Editing a Minibinder Against the CRISPR Protein Cmr5

Cmr5 is a small subunit of type III-B CRISPR complexes. The target here came from Pseudomonadota and may represent one domain of the protein. Its binding site was a helical surface with both nonpolar and charged side chains, and the binder was an 88-residue helical miniprotein.

Target sequence: MTTQNLPTMDQERARFALARIEAISKKDAVIQAEVRRYINGLPALIHMNGLGQAMAFYRSKSKGDDKKETSHKLIYDILGLWLCGKDSKGRIFSSSNDLLAAITQSDMQHYMAAQNEAQAVLEWLKKFAVALLATEEAKHE

Starting binder: SSAASSPLERAIARANRRFAEGLQAGEYERAVRRLRRAVRRLKRLGEGASPEFRRAIRRAERTLRVIDRVDSSTSEGVEEAKRRYLGV

All structures and outcomes below were computed, and none was measured in an assay.

In the starting model, the binder's Phe19, Leu23, Gln24, Thr63 and Ile67 covered a target patch formed by Ala44, Leu45, His47, Met48 and Phe57. Binder Asp71 made a salt bridge with target Lys126. The binder's fourth helix and the loop after it lay across a second patch, which included Leu18, Trp124, Phe128 and Ala131. Each candidate was made from the best design so far and compared with it.

The first candidate combined T63F and V66S, which produced much weaker predicted binding. In the binder's third helix, Thr63 had rested against target His47 and Met48, while Val66 had only grazed His47. The candidate could not be placed reliably on the target. A phenyl ring may have crowded the threonine's space, or serine, a poor helix former, may have unsettled the helix, but the effects could not be separated.

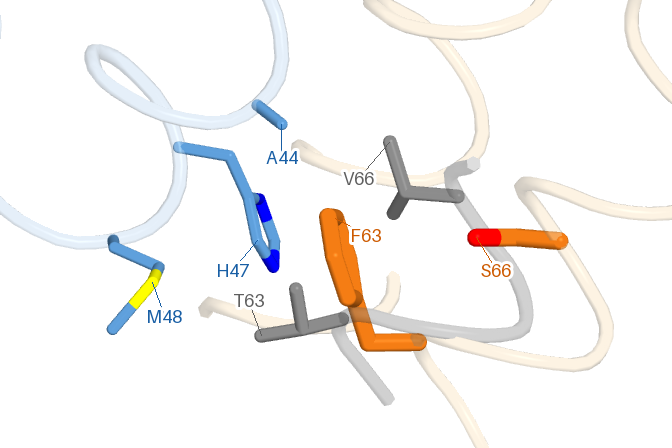
T63F and V66S are laid onto the earlier pose near target Ala44, His47 and Met48, with old side chains in gray, new ones in orange and target residues in blue. In every panel, a dashed line is a polar contact in that particular model; the text counts only contacts that most of the models share.

The binder with Q24R and L86E was predicted to be comparable to the best design so far, and was not kept. In the first helix, Arg24 preserved the glutamine's contacts with target Leu45 and Phe57 and added a hydrogen bond to Asn49. In the terminal loop, Glu86 gave up the leucine's hold on target Leu18 and Phe128, although binder Tyr85 now reached Leu18. A gain may have offset a loss, or neither edit may have mattered much.

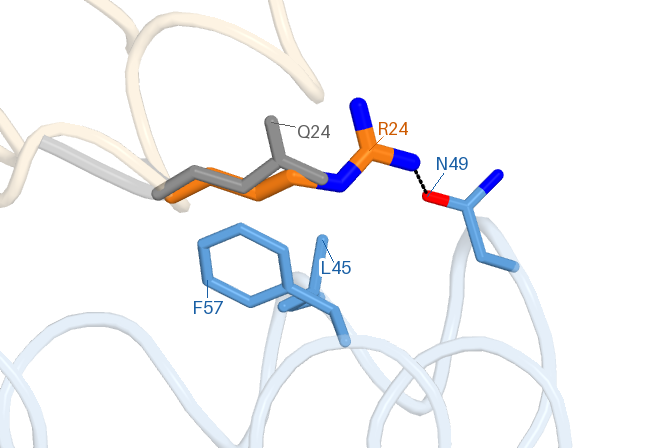
Q24R is shown with target Leu45, Asn49 and Phe57.

For the A81H candidate, the predicted affinity declined. Ala81, in the binder's fourth helix, had set its methyl group against target Phe128, and with histidine there the model found no dependable arrangement. Alanine lets a helix approach a surface closely, so the larger, polar ring probably did not fit.

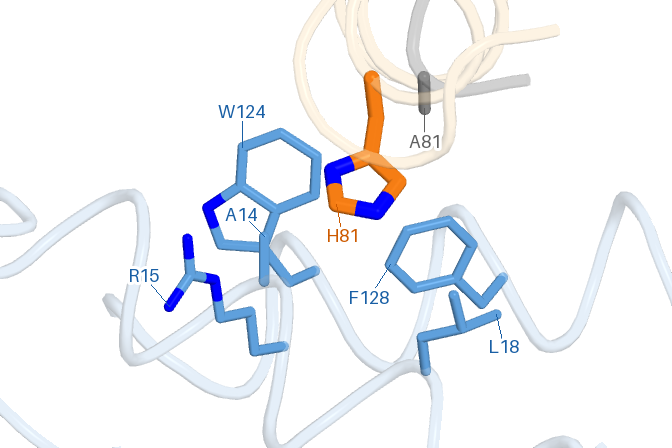
A81H is shown with target Ala14, Arg15, Leu18, Trp124 and Phe128.

The model suggested that L86P greatly hindered recognition of the target. The leucine had touched target Leu18 and Phe128, whereas the proline candidate had no trustworthy pose. Losing those contacts seemed an insufficient explanation, since the candidate carrying Glu86 had lost them too. More likely, proline's rigid ring and missing amide hydrogen disturbed the backbone just beyond the fourth helix.

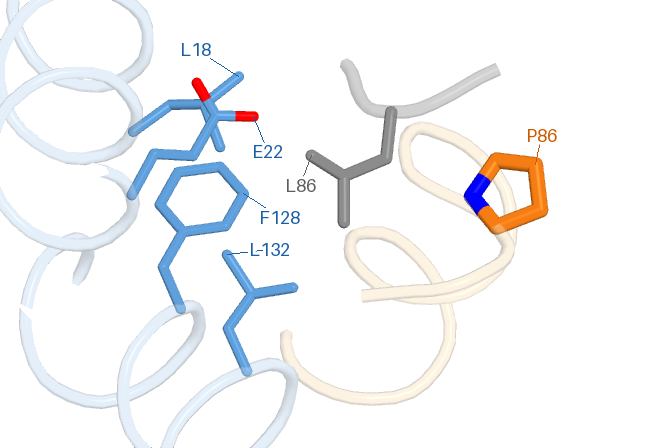
L86P is laid onto the earlier pose near target Leu18, Glu22, Phe128 and Leu132.

Introducing A81E loosened the binder's predicted grip. The alanine's contact with target Phe128 again gave way to an uncertain placement. Glutamate brings both length and charge to a nonpolar surface. Together with the histidine result, this suggested that position 81 had little tolerance for larger, polar side chains.

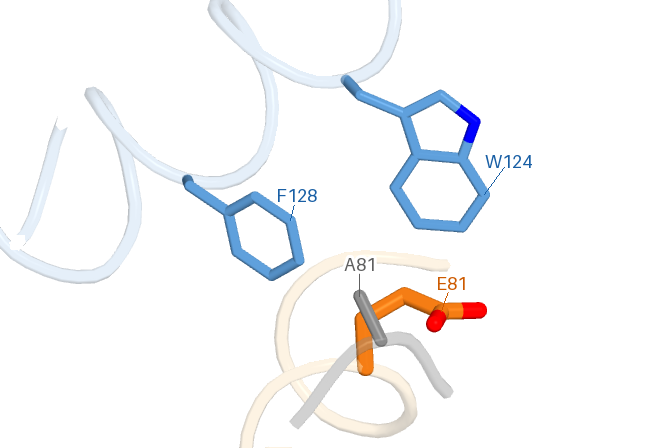
A81E is shown with target Trp124 and Phe128.

The R40K edit seemed to do nothing to predicted binding. Neither arginine nor lysine at this position in the binder's second helix made lasting contact with the target, and the exchange preserved the positive charge. The starting design remained the best so far.

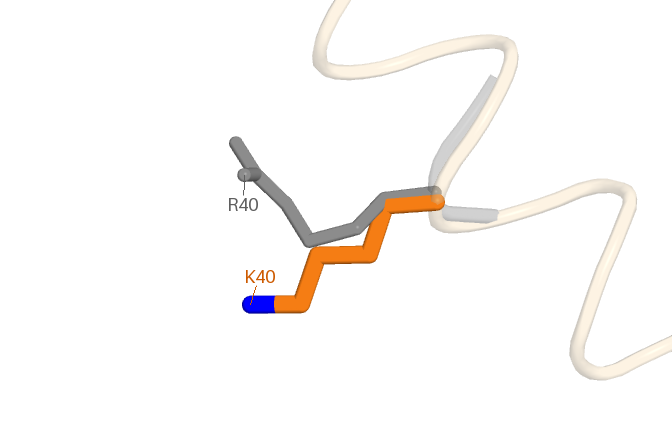
R40K is shown, with no target residue close enough to be drawn.

Together, K82F and Y85V produced weaker predicted binding. Both lay in the fourth helix. Lys82 had touched target Ala131, whereas Phe82 lay against Leu18 and Phe128. Tyr85 had spanned target Ala14, Trp124 and Phe128, whereas the smaller valine met Gln11 and Trp124.

The surrounding contacts shifted as well. Binder Tyr28 and Ser73 gained hydrogen bonds to target Lys126 and Lys127, respectively, and binder Ala81 reached Trp124. Meanwhile, binder Val78 lost target Val130 and binder Leu86 lost Leu18. The new contacts apparently did not repay the loss of the old fit, though neither edit could be blamed individually.

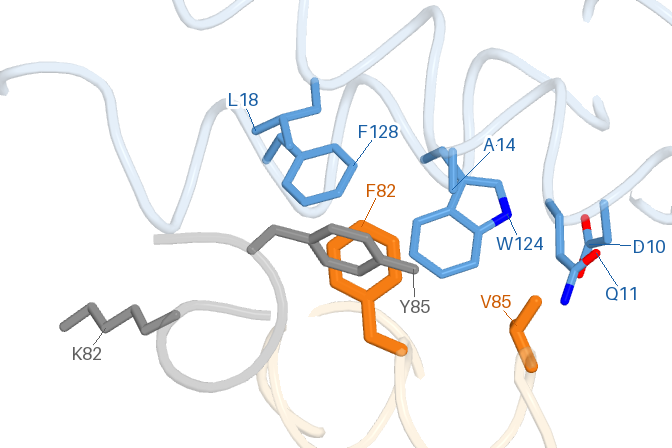
K82F and Y85V are shown near target Gln11, Ala14, Leu18, Trp124 and Phe128, with the old binder laid onto the new pose.

The binder with R62K was a match for the best design so far in predicted binding. In the third helix, Arg62 had just brushed target His47, and lysine settled against it more fully. That closer contact between similar residues brought no evident advantage, and the edit was left behind.

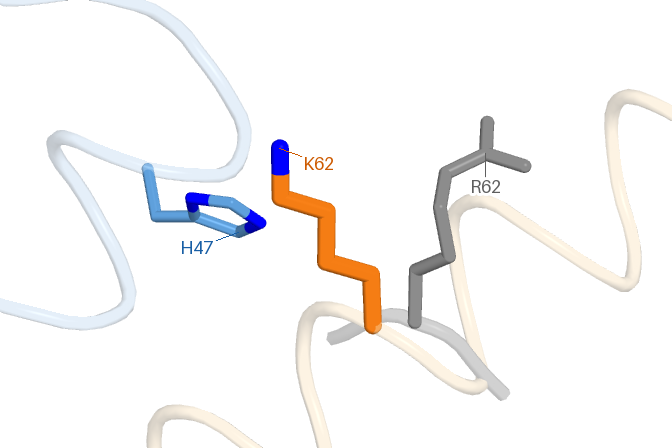
R62K is shown with target His47.

For the L86F candidate, the computed affinity fell. Phenylalanine might have been expected to suit the leucine's nonpolar partners, target Leu18 and Phe128, but no convincing pose emerged. Since a flexible glutamate had been tolerated alongside Q24R, the difficulty was perhaps the stiff, bulky ring. Hydrophobicity alone was evidently not enough at this loop position.

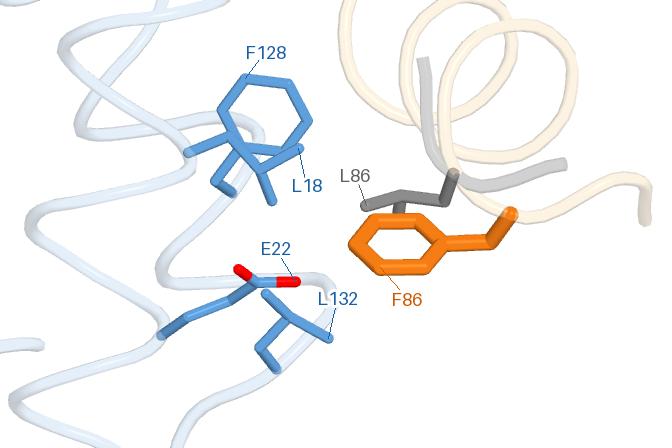
L86F is laid onto the earlier pose near target Leu18, Glu22, Phe128 and Leu132.

According to the model, L23F with A25V severely hindered recognition. In the first helix, Leu23 had nestled against target Ala44 and Leu45, and Ala25 had lightly touched Tyr38. The candidate's position on the target was unresolved. Both edits added bulk, so crowding was a plausible cause, but either could have been responsible.

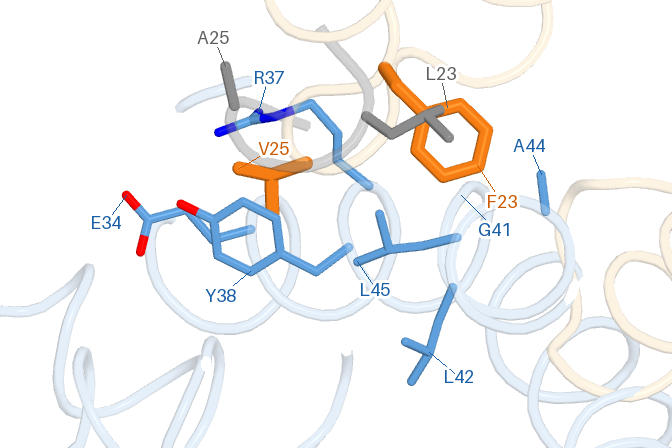
L23F and A25V are laid onto the earlier pose near target Tyr38, Gly41, Ala44 and Leu45.

Adding V66I and Y85L greatly loosened the predicted grip, and the model offered no reliable pose. Val66 had made only marginal contact with target His47, while Tyr85 had covered Ala14, Trp124 and Phe128. Both candidates lacking the tyrosine had now fared poorly, which hinted that its broad ring mattered. Each carried a second edit, however, so this remained an inference.

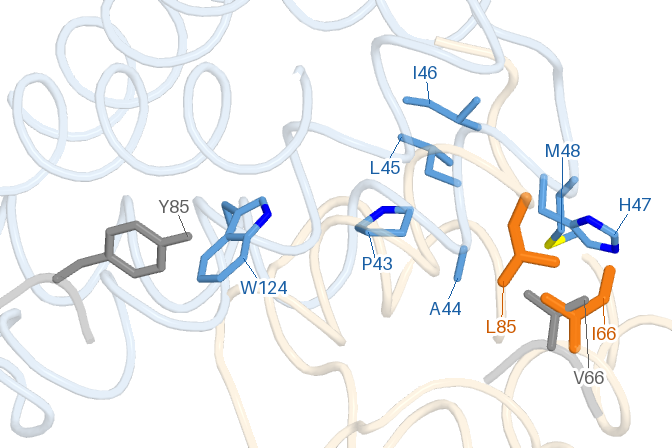
V66I and Y85L are laid onto the earlier pose near target Pro43, His47, Met48 and Trp124.

The pairing of G77N and V78T seemed to hurt predicted binding. In the loop before the fourth helix, Asn77 leaned on target Lys127, which glycine had scarcely reached. Within the helix, Thr78 kept the valine's contact with target Ala131 but lost Val130. Threonine puts a hydroxyl in place of a methyl group, which may have suited this nonpolar spot less well. Replacing glycine may also have strained the loop.

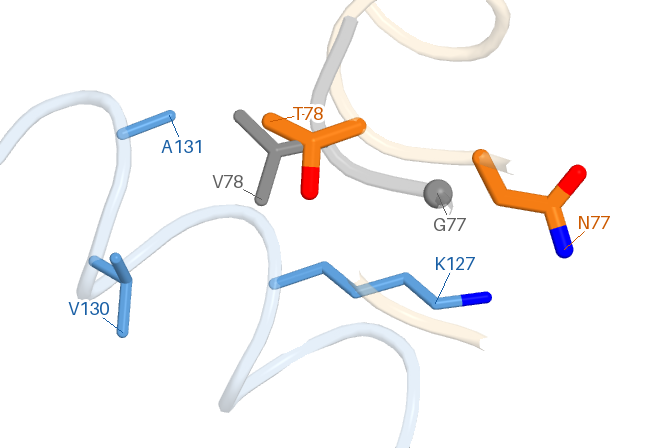
G77N and V78T are shown with target Lys127, Val130 and Ala131.

What L35Y produced was much tighter predicted binding, and this candidate became the best design so far. Leu35, in the binder's second helix, had no persistent contact with the target, and the tyrosine only skimmed Met48. So faint a contact did not explain so large a gain. The ring may have steadied the binder's own helices and thereby the surface they presented.

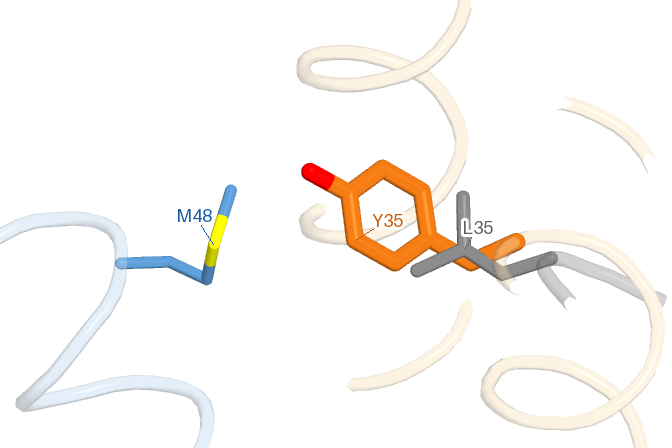
L35Y is shown with target Met48.

The binder with V66F and K82I was predicted to bind more strongly than the Tyr35 design, and both edits were carried forward. Val66 had by now settled against target His47, and phenylalanine extended that contact to Pro43. Ile82 only glanced off target Ala131, where lysine had made fuller contact. Elsewhere, binder Ser73 gained hydrogen bonds to target Lys127, including one involving the backbone. Binder Val78 exchanged target Val130 for Lys127, and binder Leu86 lost Phe128 and Leu132. An aromatic ring pairs well with histidine and proline, making Phe66 an attractive explanation, but neither edit was tested alone.

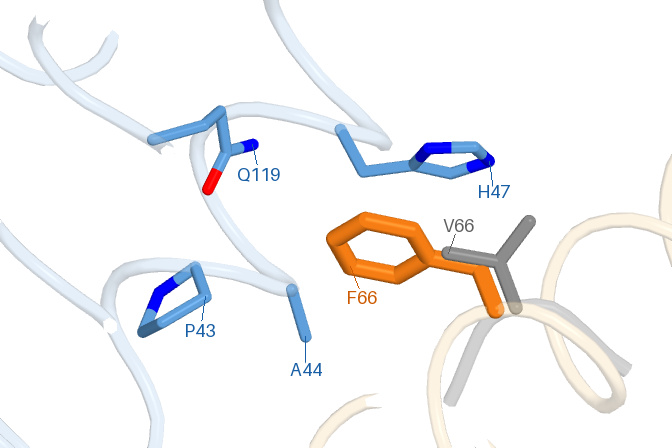
V66F is shown with target Pro43, Ala44, His47 and Gln119.

For the L86R candidate, the predicted affinity improved, and it became the best design so far. The leucine had retained only target Leu18 as a partner, and arginine replaced that contact with a salt bridge to Glu22. Binder Tyr28 gained a hydrogen bond to target Lys126, binder Glu76 a backbone hydrogen bond to Lys127, and binder Ile82 a contact with Leu132. A hydrogen bond from binder Ser73 to Lys127 was lost, as was the contact of binder Tyr85 with Trp124. Position 86 thus appeared to accept flexible side chains better than rings, with a positive charge offering an added benefit, although the earlier substitutions had been tested in a different background.

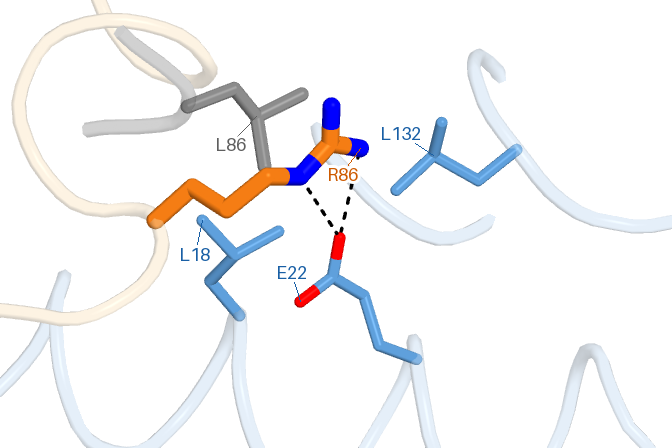
L86R is shown with target Leu18, Glu22 and Leu132.

The model suggested that E29Y did not appreciably affect recognition, and it was not adopted. In the second helix, Glu29 had hardly touched target Asn40, whereas tyrosine both lay against it and formed a hydrogen bond. Such a bond may gain little when its partners can bond to water equally well.

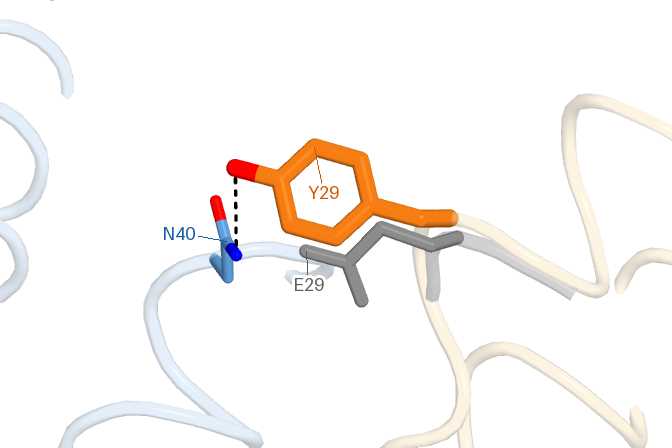
E29Y is shown with target Asn40.

The best design overall carried L35Y, V66F, K82I and L86R. It was predicted to bind far better than the starting design, and its interface was modelled with confidence.

Final binder: SSAASSPLERAIARANRRFAEGLQAGEYERAVRRYRRAVRRLKRLGEGASPEFRRAIRRAERTLRFIDRVDSSTSEGVEEAIRRYRGV

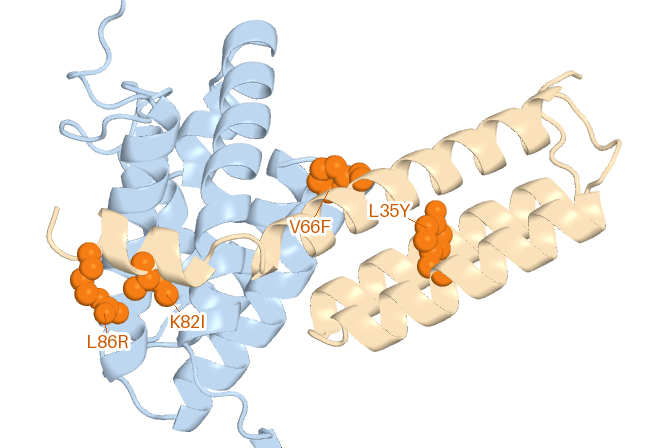
The final complex is shown with the target in pale blue, the binder in pale orange and the side chains that differ from the start as orange spheres.

The predictions favored close, largely nonpolar packing on two target patches. On the first, binder Phe19, Leu23, Gln24, Thr63 and Ile67 covered Ala44, Leu45, His47, Met48 and Phe57, with an aromatic ring at binder position 66 against Pro43 and His47. On the second, binder Val78, a small Ala81 and Ile82 gathered around Phe128, while Tyr85 lay along Gln11, Ala14 and Arg15. Complementary charges completed the interface, pairing binder Arg69 with target Glu123, Asp71 with Lys126, and Arg86 with Glu22. The largest predicted gain came from tyrosine at binder position 35, despite its minimal contact with the target.

The predictions disfavored larger, polar residues at binder position 81 and proline or phenylalanine at 86. Less certainly, because the edits came in pairs, they argued against added bulk at 23, 25 or 63, against altering Gly77 and Val78, and against replacing Tyr85 with a smaller aliphatic residue.